The binder in this study covers a long, largely hydrophobic stretch of helical surface on a WXG100 family type VII secretion target from Ruminococcus. Leucines, isoleucines, methionines and aromatic rings make up much of that surface, with polar and charged residues scattered among them. The binder is an 81-residue miniprotein of three helices. Every structure and binding effect described here is a computed prediction, and none is a measurement.

The target: MATGLKISTESLGSDIEKIATSIRNIRAYMTVIRNTAVALNSMWEGPSKQAFIQQINSDCENMESLLKTIAEYKNALENANTQYREVSGNIESYINSIRL

The starting binder: DDDAVEELLRLIERALEAGDDEATLIAALAAAIDAMADAVENLRDHVESPPEGREEVEEKIERLEEFVERFEEYVEELREQ

Each candidate makes one or two changes to the reference, the best design so far, and is compared with it.

The first candidate is D2V+I33F. Binder Asp2 only grazes the target's Arg24 and Asn25, while binder Ile33 rests against the target's own Ile33. Does the pair give better affinity than the reference has? No, predicted affinity is poorer. Val2 finds no steady partner, Phe33 reaches nothing new, and binder Ile12, Ile26 and Leu64 lose hydrophobic contacts. The bulky ring may unsettle the packing, though the two changes cannot be judged separately.

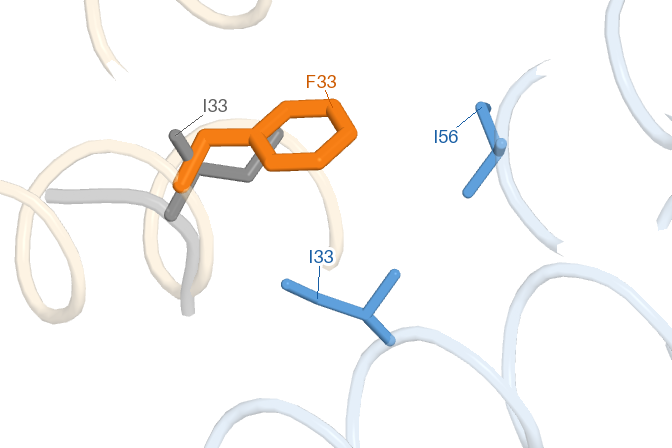
I33F beside target Ile33 and Ile56, with the old side chain in gray, the new one in orange and the target's residues in blue. Each close-up shows one of several predicted models, with close polar atoms joined by dashes; the text goes by what most predictions agree on, which may be fewer bonds.

Next is G53F, at a loop glycine that just brushes target Tyr73. What is the expected affinity change? An increase. Phe53 lies against target Tyr73 and Ala76. Glycine has no side chain to offer, so the ring probably buries hydrophobic surface that was going unused. This candidate becomes the reference.

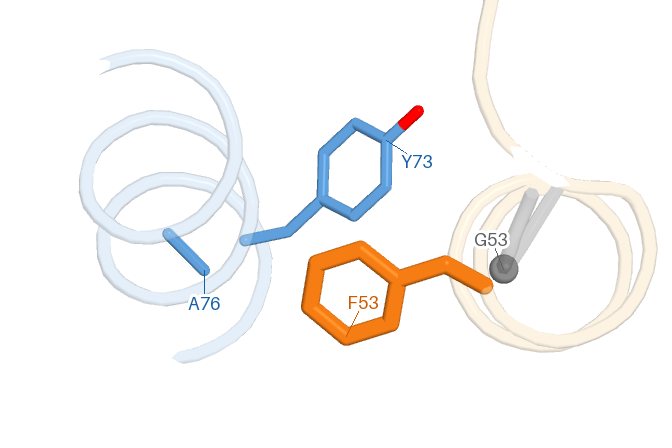
G53F with target Tyr73 and Ala76.

L29Q+M36W alters the binder's second helix, where Leu29 touches target Ile33 and Thr36, and Met36 sits among target Ile26, Tyr29, Ile33 and Met63. Is this a stronger binder than the reference, or a weaker one? A far weaker one, by prediction. Gln29 hydrogen-bonds to the backbone of target Ile33 and reaches Leu40 and Ile56, while Trp36 extends to target Met30, Asp59 and Cys60. More contact need not mean a better fit: a polar amide in greasy surroundings, an oversized ring, or both could be costly.

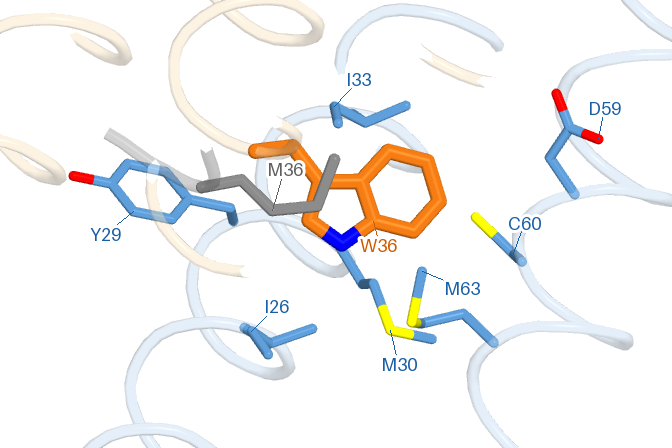
M36W among target Ile26, Tyr29, Met30, Ile33, Asp59, Cys60 and Met63.

In P50S+E62D, the binder gives up Pro50, a loop residue that skims target Leu77, and Glu62, which has no steady contact. What happens to binding? It is predicted to improve. Ser50 hydrogen-bonds to target Asp15, and Asp62 stays out of the interface. Binder Glu52 now meets target Leu12 and makes a backbone hydrogen bond to Tyr73, though it also nears the like charge of Asp15. Removing the proline plausibly lets the loop settle against the target, but neither change is tested alone. Both join Phe53 in the new reference.

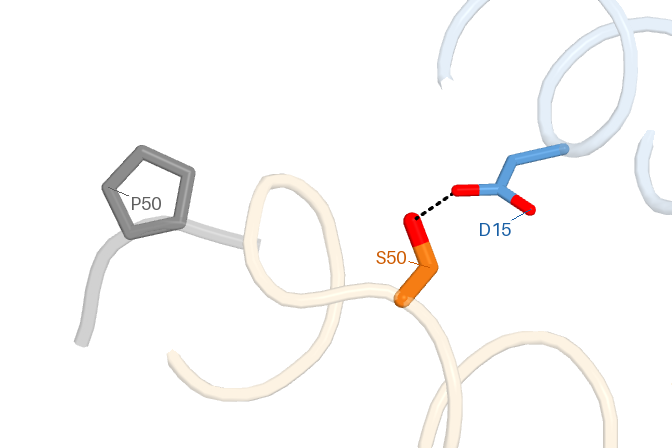
P50S with target Asp15, the old binder laid onto the new pose.

Binder Tyr74 leans on target Phe52, Gln55 and Ile56 and hydrogen-bonds to Asp59. Is binding lost with Y74I? No, in the prediction it is preserved. Ile74 keeps Phe52 and Gln55 but gives up Ile56 and the hydrogen bond, suggesting that the tyrosine's hydroxyl contributes little. A tie leaves the reference as it is.

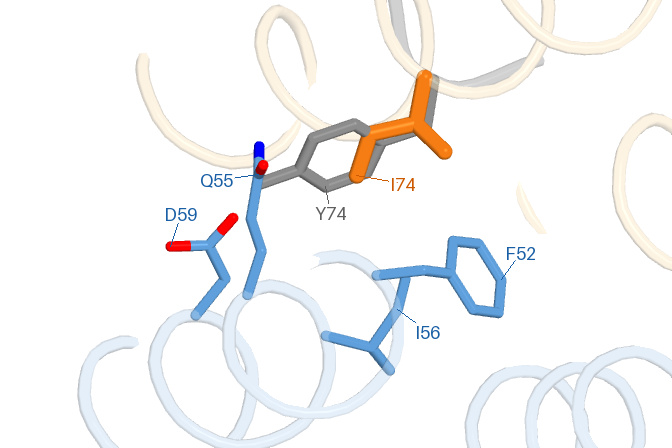
Y74I with target Phe52, Gln55, Ile56 and Asp59.

Val57, in the binder's third helix, contacts target Ile70. Does V57L bring better affinity? No, modelled affinity is about equal. The longer leucine adds target Tyr73, and binder Leu64 picks up Ile70. There seems to be room here, but little reward for filling it.

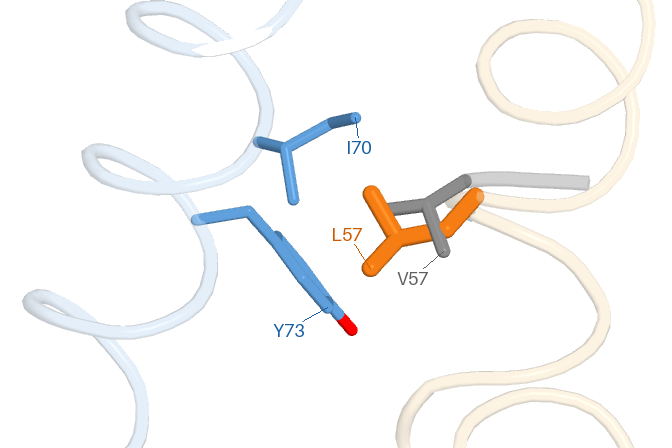
V57L with target Ile70 and Tyr73.

M36L+Y74I pairs two positions. In the reference, Met36 touches target Ile26, Tyr29, Met30, Ile33 and Met63, and Tyr74 has its contacts with Phe52, Gln55, Ile56 and Asp59. What affinity change is expected? None to speak of. Leu36 lets go of Met30 alone, and Ile74 only of the Asp59 hydrogen bond. Both remain hydrophobic, which is probably what these sites mainly need.

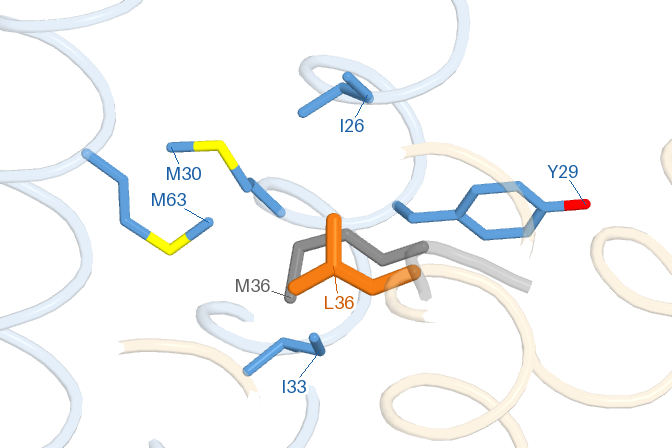
M36L amid target Ile26, Tyr29, Met30, Ile33 and Met63.

Binder Ala32 faces target Val32. Does A32L make a stronger binder or a weaker one? Neither; it is predicted to bind equivalently. Leu32 gains target Ile33, while binder Ala39 loses target Ile26, so the extra bulk may simply trade one contact for another.

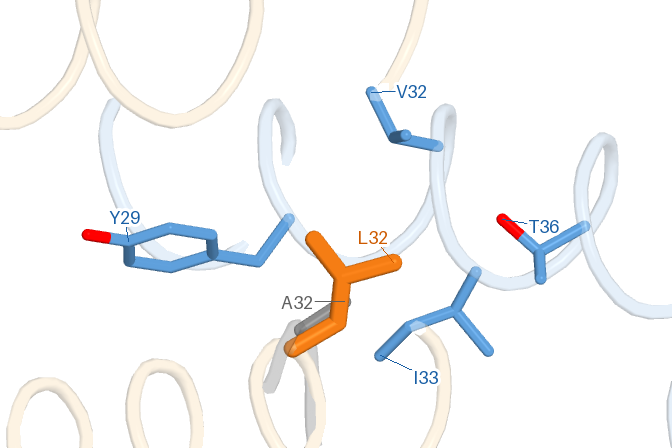
A32L with target Tyr29, Val32, Ile33 and Thr36.

Next comes L9F+L43I. Binder Leu9 covers target Ala28, Tyr29 and Val32, and binder Leu43 covers target Ile19, Ser22 and Ile26. How does binding respond? It stays level in the model. Phe9 drops Tyr29, Ile43 retains only Ser22, and binder Ser50 loses its hold on Asp15. New contacts may compensate, as binder His46 reaches target Asp15 and Ile19, and binder Leu25 reaches Thr36. The tie also cautions against seeing the Ser50 hydrogen bond as essential.

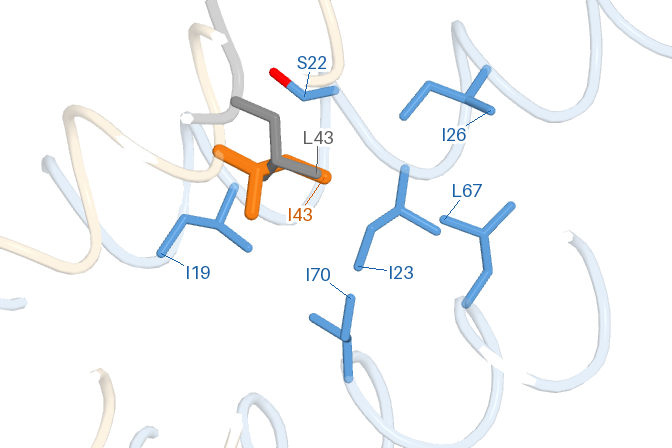
L43I with target Ile19, Ser22, Ile23, Ile26, Leu67 and Ile70.

M36V+F71H replaces Met36, in its hydrophobic cluster, and Phe71, which touches target Ile33, Ile56, Asp59, Cys60 and Met63. Is binding lost? Yes, predicted binding declines. Val36 no longer reaches target Ile26 or Met63. His71 hydrogen-bonds to the backbone of target Ile56 but leaves Ile33, Cys60 and Met63, and a salt bridge from binder Asp2 to target Arg24 also goes. A shorter side chain and a more polar one likely leave the shared patch around Met63 poorly covered, though their separate costs are unknown.

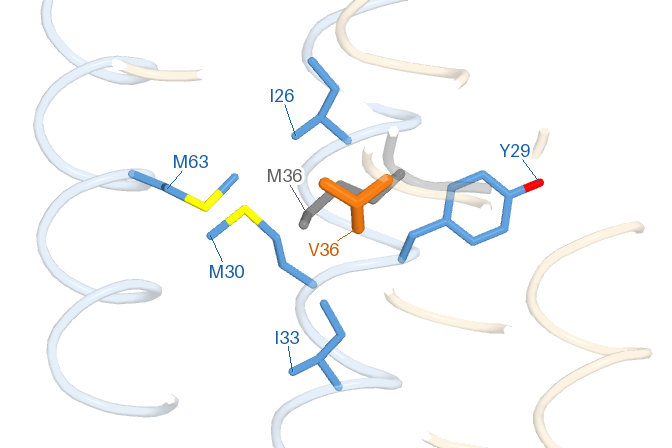
M36V with target Ile26, Tyr29, Met30, Ile33 and Met63.

D1S+V57L combines a change at Asp1, which has no lasting target contact, with another at Val57, the neighbor of target Ile70. Is affinity better than the reference's? No, it is computed to be about equal. Ser1 also stays clear of the target, and Leu57 again adds Tyr73. Small packing gains elsewhere may offset the loss of the Asp2 salt bridge and of binder Phe67's contact with target Leu66.

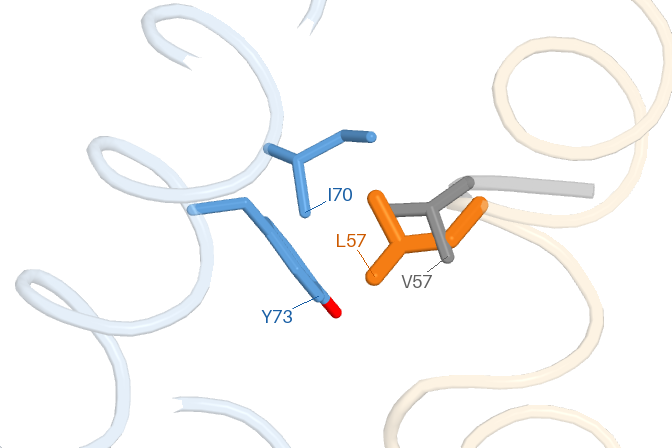
V57L beside target Ile70 and Tyr73.

I33V trims the binder residue that meets target Ile33. What is the expected effect on affinity? Essentially none. Valine makes the same contact, so isoleucine's extra carbon appears dispensable.

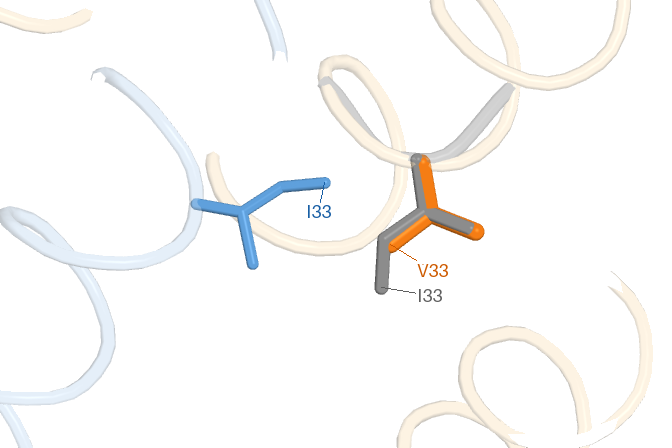
I33V opposite target Ile33.

L8A+L29F shrinks Leu8, which lies on target Tyr29, and enlarges Leu29, which lies on target Ile33 and Thr36. Stronger than the reference, or weaker? Neither, according to the prediction. Ala8 still touches Tyr29, and Phe29 extends to target Leu40 and Ile56. Gln29 reached those same residues in a much poorer candidate, which hints that polarity matters here, although the accompanying changes differ.

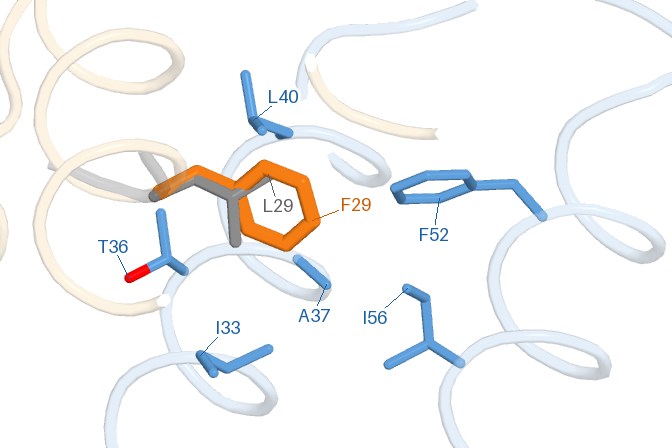
L29F with target Ile33, Thr36, Ala37, Leu40, Phe52 and Ile56.

In the reference, binder Glu22 hydrogen-bonds to target Trp44, and binder Leu64 nestles against target Met63, Leu66 and Leu67. What happens to binding with E22K+L64I? It is expected to stay level. Lys22 rests against Trp44 without the hydrogen bond, and Ile64 keeps Leu66 and Leu67 but not Met63. The Asp2 salt bridge disappears too, while binder Val5 and Leu25 gain contacts. Neither polar link seems indispensable.

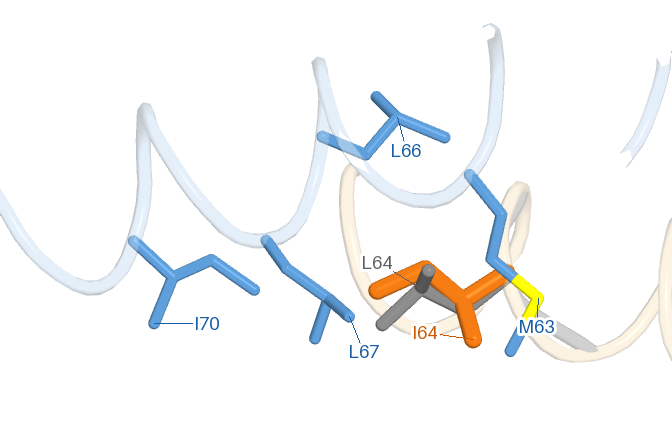
L64I with target Met63, Leu66, Leu67 and Ile70.

M36L by itself replaces the methionine lodged among target Ile26, Tyr29, Met30, Ile33 and Met63. Does binding suffer? No, it is predicted to hold. Leu36 keeps all those neighbors except Met30, so a similarly sized hydrophobic side chain appears sufficient.

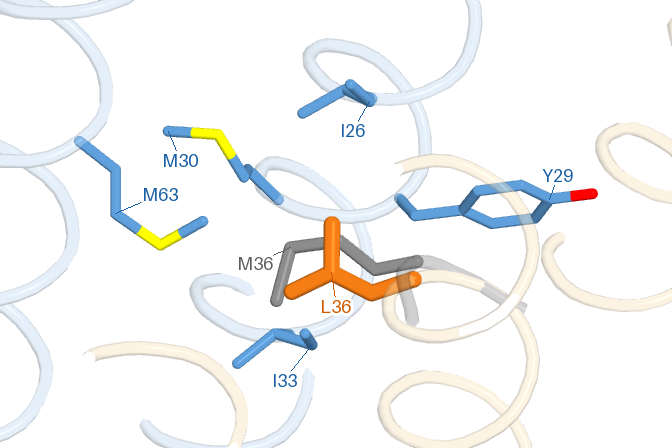
M36L against target Ile26, Tyr29, Met30, Ile33 and Met63.

Binder Phe67 spreads over target Asp59, Asn62, Met63 and Leu66. Does F67I give better affinity? No, predicted affinity is about the same. Ile67 loses only Leu66, and this partly polar patch does not seem to require an aromatic ring.

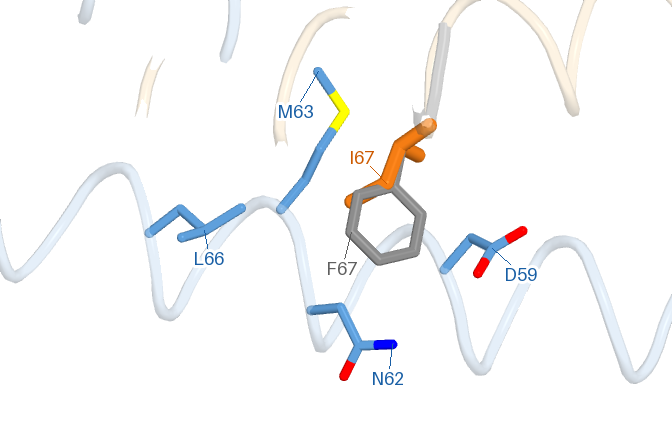
F67I with target Asp59, Asn62, Met63 and Leu66.

The best design overall is therefore P50S+G53F+E62D, which is predicted to bind better than the start, with a confidently modelled interface.

Its sequence: DDDAVEELLRLIERALEAGDDEATLIAALAAAIDAMADAVENLRDHVESSPEFREEVEEKIDRLEEFVERFEEYVEELREQ

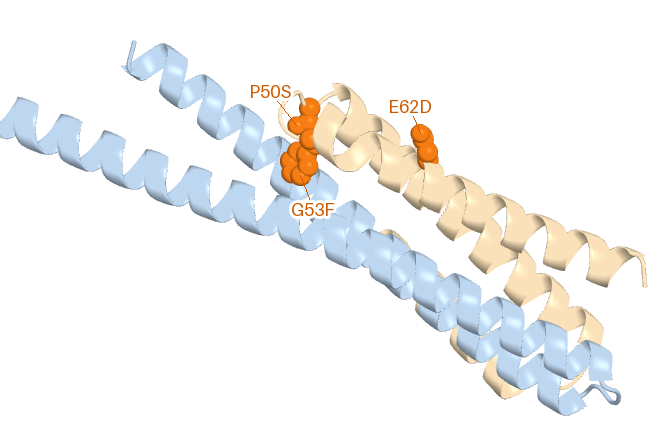
The whole final complex, with the target in pale blue, the binder in pale orange and the side chains that differ from the start as orange spheres.

What the predictions favor against this target is, first, a well-fitted hydrophobic core. Binder positions 29, 33, 36 and 71 cover the patch around target Ile33 and Met63. Leucine or phenylalanine serves at 29, isoleucine or valine at 33, and methionine or leucine at 36, with phenylalanine retained at 71. The combinations to avoid are L29Q+M36W above all, then M36V+F71H and D2V+I33F. Each puts polarity or a markedly different size into that core, and the new hydrogen bonds from Gln29 and His71 do not rescue their candidates.

The predicted gains come with changes in the loop between the binder's second and third helices. Phenylalanine at 53 is the only change shown to help on its own, and in the final model it is surrounded by target Asp15, Ile16, Ile19, Tyr73, Lys74 and Leu77. Serine at 50, facing target Asp15, is favored in combination with Asp62.

Elsewhere the predictions are permissive. Binder positions 8, 9, 32, 43, 57, 64, 67 and 74 accept the hydrophobic alternatives tried, and individual polar links to target Arg24, Trp44 and Asp59 can be given up with little computed effect. The favored binder keeps its core nonpolar and snug, and uses an aromatic loop residue to cover the surface beside target Tyr73.